The binder covers a surface of the Uma2 family endonuclease from Moraxella bovis that is made mostly of loops, with a few helical residues. A histidine and a lysine lie on the part facing the heavy chain, a pair of asparagines offers hydrogen bonds, and a hydrophobic patch rich in aromatic rings lies beside several acidic side chains.

Target sequence: MVFDKTDVKGDDIFATKPVIMFEILTHKNKHLLNAKFEHYQKIDTLQEYVLVDLNNPQILVYRKDNHWQKELLSFDDKLYLKSVDYTVKVADIYENIEF

Starting antibody Fv: VH: QVQLQESGPGLVKPSQTLSLTCTVSAYSITDGYNWNWIRQHPGKGLEWIGYINSDGNTNYNPSLKSRVTISRDTSKNQFSLKLSSVTAADTAVYYCARSGGFPGIDSWGQGTTLTVSS VL: DIQMTQSPSSLSASVGDRVTITCRASQNVYKWLAWYQQKPGKVPKPLIYSASKLRSGVPSRFSGSGSGTDFTLTISSLQPEDVATYFCHQALYYPQTFGAGTKLELK

In silico complex, binder last:
Amino acid sequence: MVFDKTDVKGDDIFATKPVIMFEILTHKNKHLLNAKFEHYQKIDTLQEYVLVDLNNPQILVYRKDNHWQKELLSFDDKLYLKSVDYTVKVADIYENIEF
Amino acid sequence: QVQLQESGPGLVKPSQTLSLTCTVSAYSITDGYNWNWIRQHPGKGLEWIGYINSDGNTNYNPSLKSRVTISRDTSKNQFSLKLSSVTAADTAVYYCARSGGFPGIDSWGQGTTLTVSS
Amino acid sequence: DIQMTQSPSSLSASVGDRVTITCRASQNVYKWLAWYQQKPGKVPKPLIYSASKLRSGVPSRFSGSGSGTDFTLTISSLQPEDVATYFCHQALYYPQTFGAGTKLELK
């Protein structure tokens, strides 16, 4: 079930009330993403922030309910998105990324 | 275009520490890449030694980890390899290399030959 | 450690021949396999990444295919300048590992 604009696509989700944000960490945007993440923590509706690292086979997950503490997922792990009760393999996330 | 140039002694005696430096041009080593050392033994394949990433964190081949240190000097845009207690088995061409993640290496240095001889 | 087994270790072919080189990973590496070309006396050069994507400036006669554990590099019509040793590489799991190489020569 989809409420508000929860169409989940990292940088291109700029809806009024996002629930989950996905962003891609590249060799060029680390400082920009750090600044953006600080602003995102202030969005009342945002529950999860997911950073897909293109330099290392890992995903960084930050969740509001644990005070935005970094959770690191390795390539063989599964990502559980609590806010939407959905699980996806990290390997499948990377399969769709174009380098 | 990123350019990588190795420098070092060429010849090292057994039991000494090899020290190599890679000078990087056109890109900062603090950009979000991995900065690798790789070696090629005479008549054999390639062996990954390790890397230092843009945050200064290292990852080493377990087969060499006890003897390897990779470090960087961001003010000189350089990263370096130290390999201690060398033997004849460490004779190889040493490359520095940039990688953009697990798709692999996108730029190789020119290579520098290290010979371990008494 | 993931072992990368290349076949054949060497081969000879004539100009214009279709050349096929294989690489087998001991464990699933998905599509995350790269190929490098090393001409005699030269440094390795990036050729293919993500199993099938050509690096910039690589001639279209080169192609890569495969996923999981079995990968193929193909040269559709061999040229004299393609004389080289070819290496496969996985950087998904650590330590990163390379195949032993396939030496390609002209007949």

Binder residues are marked HC for the heavy chain or LC for the light chain, and unmarked residues belong to the target. Numbering runs sequentially along each chain and follows no antibody scheme. All structures and binding effects described here are computed, and only experiments could confirm them.

In the starting model, HC G32, HC Y33, HC N34 and HC Y51 hydrogen-bond to the polar region formed by H27, N55 and N56, while HC D55 forms a salt bridge with K30. HC F102 and HC P103 join LC Y30, LC W32 and LC L92 over the patch around P57, F75, Y94 and F99. Each step changes the parent sequence, meaning the best design so far.

Step 1 makes the swap HC S99G in CDR-H3 and is predicted to strengthen binding. Neither serine nor glycine holds a contact with the target, but HC F102 now rests against L54 and LC Y94 gains a hydrogen bond to N56. Glycine may give the loop freedom to settle more favorably. The swap enters the parent sequence.

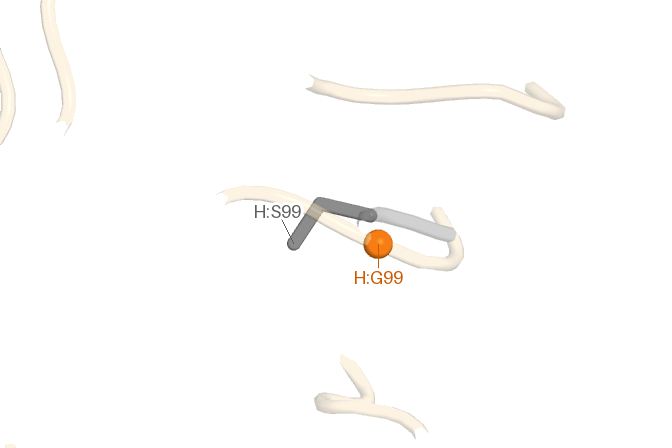
HC S99G is shown with no target residue near enough to draw; close-ups color the old side chain gray, the new one orange and target residues blue. Throughout, dashed lines are the polar contacts of just the one model drawn; the text follows the consensus of the predictions, so the two can differ.

Step 2 pairs LC L33F with LC Y93R and is expected to help. In CDR-L3, the tyrosine's hydrogen bond and packing with D76 give way to an arginine salt bridge, a natural match for a carboxylate. LC position 33 has no steady contact before or after, although its neighbor LC W32 gains N56 and P57. Either swap could be responsible, and both are carried forward.

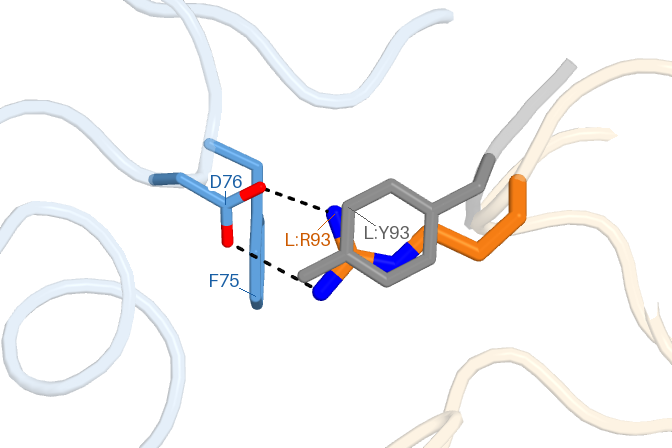
LC Y93R is shown beside F75 and D76.

With HC P103S and LC W32F, step 3 is predicted to bind much more weakly. The proline lies against L54 and F99, whereas serine only grazes L54 and N55. The CDR-L1 phenylalanine keeps the tryptophan's contacts with P57, F75 and Y94 but misses N56. Losing nonpolar cover from CDR-H3 is a plausible cost, though the swaps are not separated. Neither is kept.

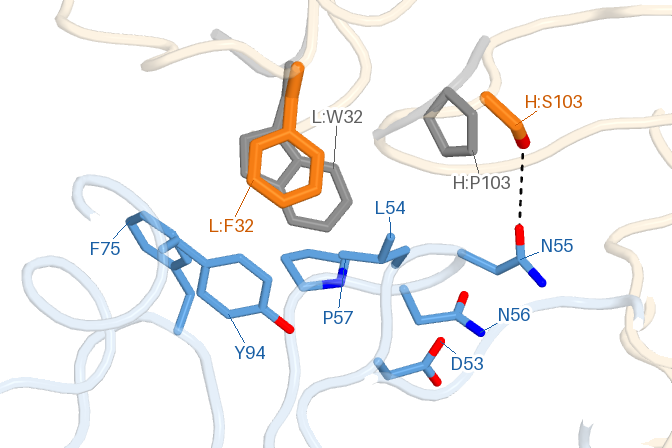
LC W32F and HC P103S are shown with L54, N55, N56, P57, F75 and Y94.

Step 4 combines HC G32K, HC S54D, HC P103M and LC W32Y, and is predicted to weaken binding. The lysine trades glycine's backbone hydrogen bonds for packing along L25, T26 and H27 and a salt bridge to D53. The aspartate turns a hydrogen bond with K30 into a salt bridge. However, methionine keeps only F99 and tyrosine only F75, so thinner hydrophobic packing may outweigh the new charge pairs. The parent sequence stands.

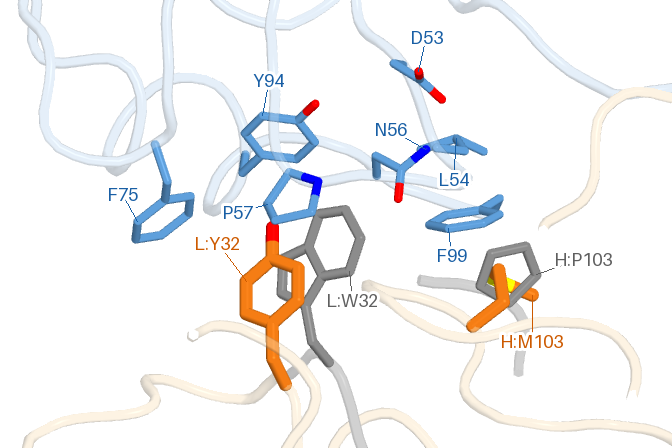
LC W32Y and HC P103M appear among L54, N56, P57, F75, Y94 and F99.

Step 5, LC Y30N, leaves predicted binding about the same. The CDR-L1 tyrosine lies on F75 and A91. Asparagine still meets F75 and hydrogen-bonds to E95 and the backbone of A91, while LC W32 loses F75. Polar contacts seem able to stand in for the ring here, but the swap is not adopted.

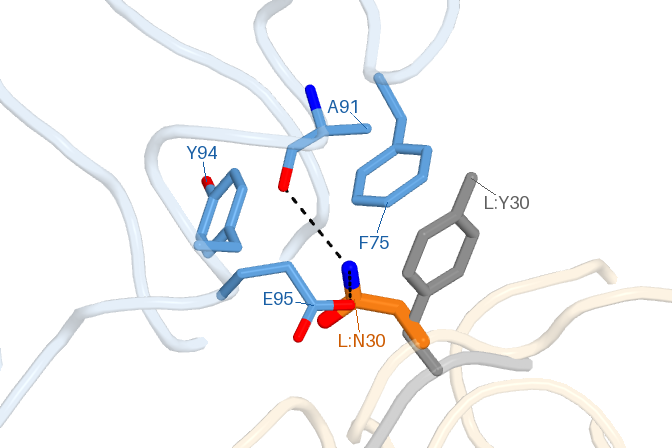
LC Y30N is shown with F75, A91, Y94 and E95.

In step 6, HC N34S and HC S54W make the design much less likely to bind, by the model. The shorter serine loses asparagine's hydrogen bond to the N55 backbone. In CDR-H2, tryptophan replaces a hydrogen bond to K30 with packing against L25, K30 and L60 and a bond to D53. The binder shifts, perhaps to fit this bulk, and the salt bridge between HC D55 and K30 is lost. Both swaps are dropped.

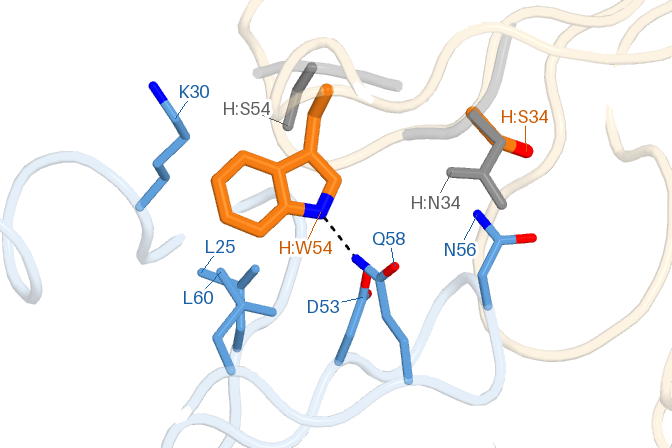
HC S54W and HC N34S are shown near L25, K30, D53, N56 and L60, with the old binder laid onto the new pose.

Step 7 introduces HC S54G, HC D55E, LC K53M and LC L92A, which together are expected to hurt. Glutamate preserves the salt bridge to K30, but glycine gives up serine's hydrogen bond to it. Methionine loses the lysine's faint contact with F99, and alanine scarcely reaches P57 and F75, which leucine covers. Shortening that leucine may leave the patch underfilled, though it is only one candidate cause. None of the swaps is retained.

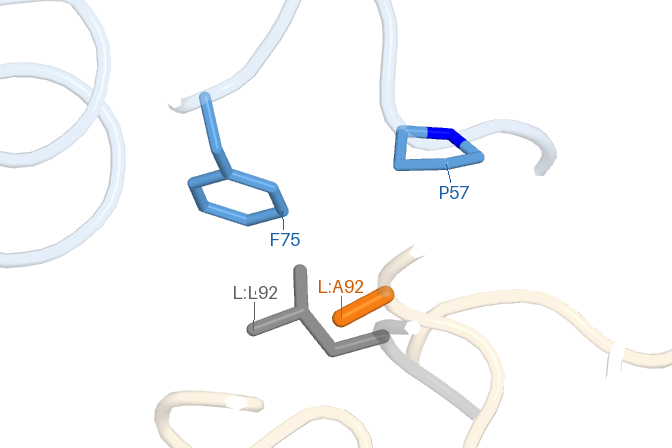
LC L92A is shown against P57 and F75.

Step 8, HC P103M with LC R55A, is predicted to weaken binding greatly. Methionine holds F99 but loses the proline's contact with L54. HC F102 also stops packing against L54, and HC N34 loses its bond to the N55 backbone. LC position 55 has no steady target contact in either form, so any effect from it is presumably indirect. The parent sequence is unchanged.

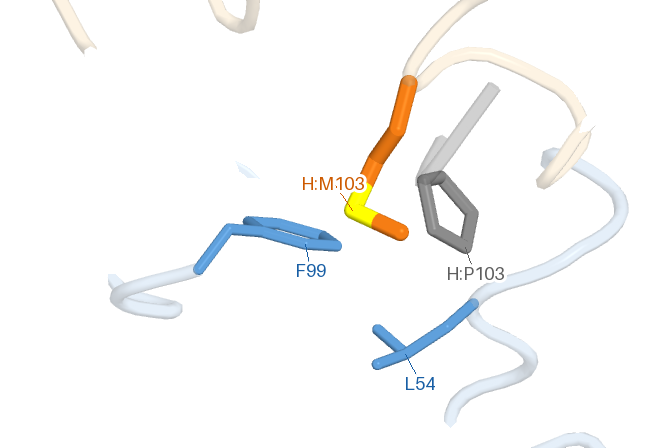
HC P103M is shown with L54 and F99.

Step 9 swaps in HC Y33L and HC G101F and is expected to hurt badly. Leucine touches H27 and N55 but cannot make the tyrosine's hydrogen bond to H27. Phenylalanine lies against T26, H27 and L54, where glycine hardly meets the target. HC G32 and HC N34 lose their hydrogen bonds in the H27 and N55 region, suggesting that the added packing disturbs the polar fit of CDR-H1. The pair is set aside.

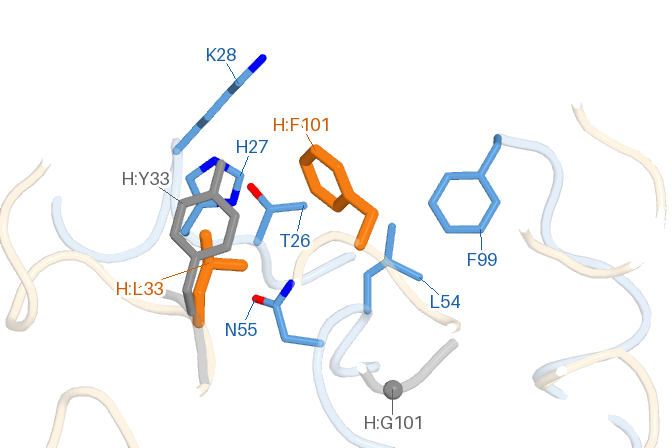
HC G101F and HC Y33L are shown near T26, H27, L54 and N55, with the old binder overlaid on the new pose.

The step 10 variant, LC W32F with LC K53H, is predicted to bind far more weakly. Phenylalanine keeps P57, F75 and Y94 and exchanges N56 for F99, while histidine, like lysine, only brushes F99. Elsewhere, L54 loses its backbone hydrogen bond with HC F102 and its packing with HC P103. That may matter, since the contacts at the swapped positions hardly explain so large a drop. Neither swap goes forward.

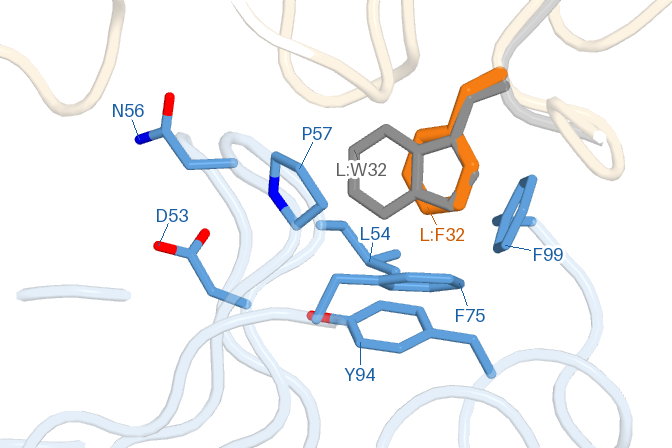
LC W32F is shown among L54, N56, P57, F75, Y94 and F99.

Step 11 places HC G32P and HC N34S in CDR-H1, and the model finds binding much less likely. Proline meets H27 and K30 and keeps the backbone bond to N55, but glycine's backbone pairing with H27 disappears. Serine again fails to bond to the N55 backbone. A stiffer loop, the shorter side chain or both could be at fault, and the parent sequence stays.

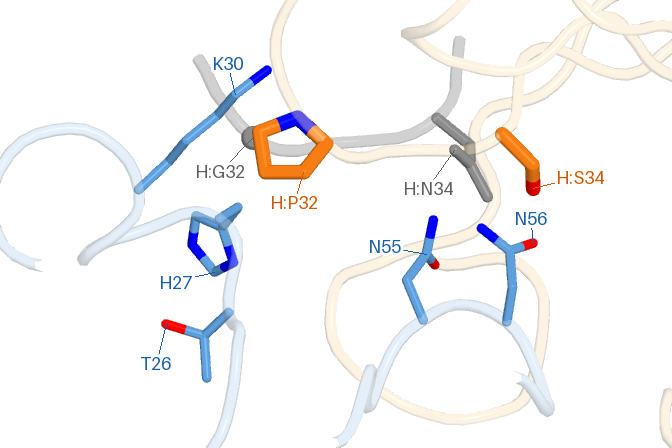
HC G32P and HC N34S are shown with T26, H27, K30, N55 and N56.

Step 12 brings together HC T30Y, HC G101D, HC F102V and LC Y30W, and is predicted to weaken binding sharply. The binder takes a different pose, with the tyrosine on Q69 and the aspartate paired with K70. The tryptophan covers P57, F75 and F99 in place of the old ring's F75 and A91. Valine retains none of the phenylalanine's hold on L54, which may remove an anchor, but the rearrangement obscures individual effects. The set is discarded.

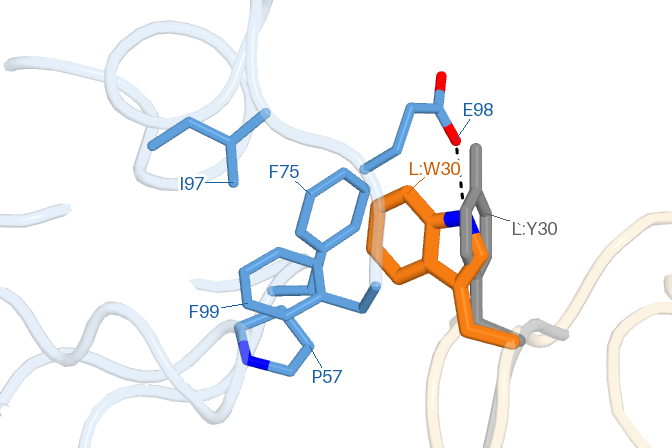
LC Y30W is shown near P57, F75, E98 and F99, with the old binder laid onto the new pose.

In step 13, HC N34Y, HC P103F, HC I105F and LC W32F are expected to make little difference. The tyrosine trades the N55 backbone bond for packing on N55 and N56 and a bond to Q58. HC F103 keeps L54 and F99 and extends to T26, H27 and N55. HC position 105 stays out of contact, and LC F32 holds only P57 and Y94. The broader CDR-H3 packing may offset the losses, which include hydrogen bonds from HC G32 and HC Y51. The parent sequence is retained.

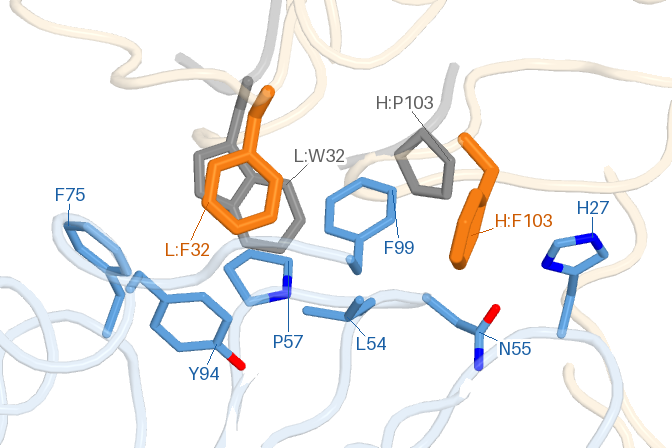
LC W32F and HC P103F appear with H27, L54, N55, P57, F75, Y94 and F99.

Step 14, with HC G32R, HC D55Y, LC Y49R and LC L92E, is far less likely to bind, by the model. No reliable pose emerges, so its contacts are unknown. In the parent sequence, the heavy-chain positions bond to H27, N55 and K30, and the light-chain positions cover F99, P57 and F75. Removing a salt bridge while charging residues that face a hydrophobic patch is a plausible cause. All are dropped.

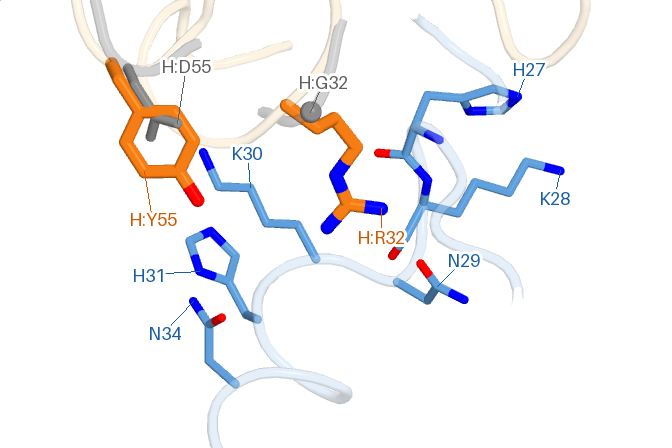
HC G32R and HC D55Y are shown near H27, K28, N29 and K30, with the variant laid onto the earlier design's pose.

Step 15 combines HC S54D, HC P103M, LC W32F and LC K53Y, and is predicted to bind more tightly. The aspartate replaces serine's hydrogen bond with a salt bridge to K30, alongside that of HC D55. Methionine this time keeps both L54 and F99, phenylalanine holds P57, F75 and Y94, and the CDR-L2 tyrosine rests on F99, which lysine only skims. HC F102 gains Y94 and I97, although HC G32 loses its hydrogen bonds. Fuller hydrophobic cover and charge pairing may act together. All but LC K53Y also occur in variants that fare worse, yet no step isolates that swap. All four enter the parent sequence.

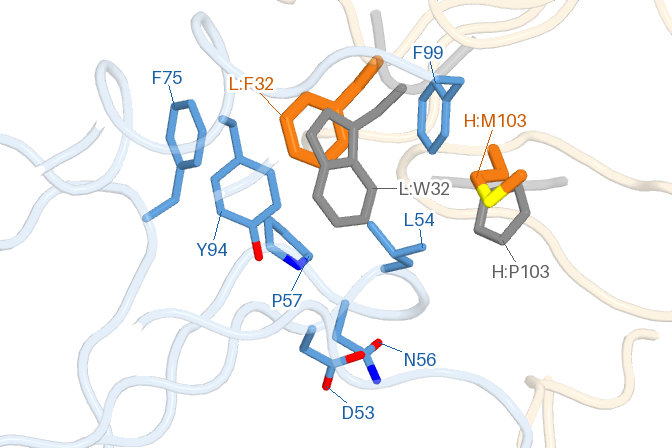
LC W32F and HC P103M are shown among L54, N56, P57, F75, Y94 and F99.

Step 16, LC F32V, is predicted to weaken binding greatly. The ring spans P57, F75 and Y94, whereas valine makes no lasting contact. Because this swap stands alone, it suggests that hydrophobic character is not enough here without the reach of a larger side chain. Phenylalanine stays.

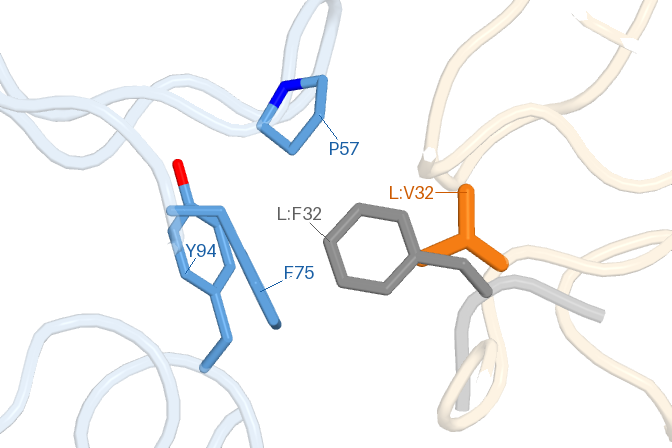
LC F32V is shown facing P57, F75 and Y94.

The best design overall comes from step 15. It carries HC S54D, HC S99G, HC P103M, LC W32F, LC L33F, LC K53Y and LC Y93R, has a confidently modelled interface, and is predicted to bind far more tightly than the start.

Final sequence: VH: QVQLQESGPGLVKPSQTLSLTCTVSAYSITDGYNWNWIRQHPGKGLEWIGYINDDGNTNYNPSLKSRVTISRDTSKNQFSLKLSSVTAADTAVYYCARGGGFMGIDSWGQGTTLTVSS VL: DIQMTQSPSSLSASVGDRVTITCRASQNVYKFFAWYQQKPGKVPKPLIYSASYLRSGVPSRFSGSGSGTDFTLTISSLQPEDVATYFCHQALRYPQTFGAGTKLELK

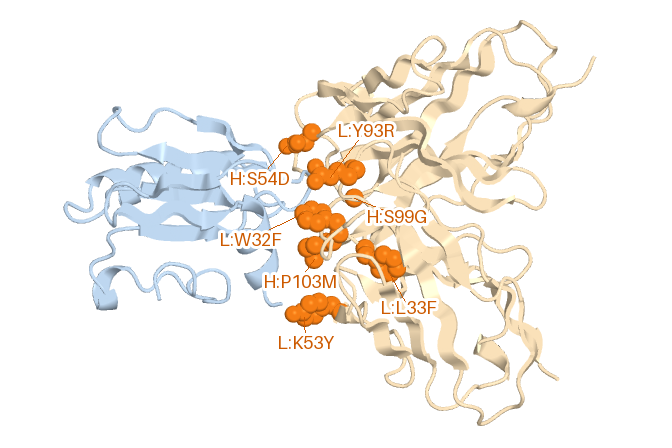
The whole final complex shows the target in pale blue, the binder in pale orange and the side chains that differ from the start as orange spheres.

The predictions favor a binder that covers the hydrophobic patch with large side chains. That means an aromatic ring at LC 32 over P57, F75 and Y94, with leucine at LC 92 sharing P57 and F75. Phenylalanine at HC 102 and a nonpolar residue at HC 103 cover L54 and F99, and tyrosines at LC 49 and LC 53 add to the cover on F99. Glycine at HC 99 appears to help indirectly. Around the patch, the predictions favor acids at HC 54 and HC 55 for K30, arginine at LC 93 for D76, tyrosine at HC 33 against H27, and hydrogen-bonding side chains such as HC N34 and HC Y51 for the target's asparagines. LC 30 accepts tyrosine or asparagine.

The clearest thing to avoid is a small side chain at LC 32. On the weaker evidence of combined swaps, the predictions also disfavor serine at HC 34 or HC 103, shrinking HC 102 or LC 92, replacing HC G32, adding bulk at HC 54, and placing charges against the hydrophobic patch.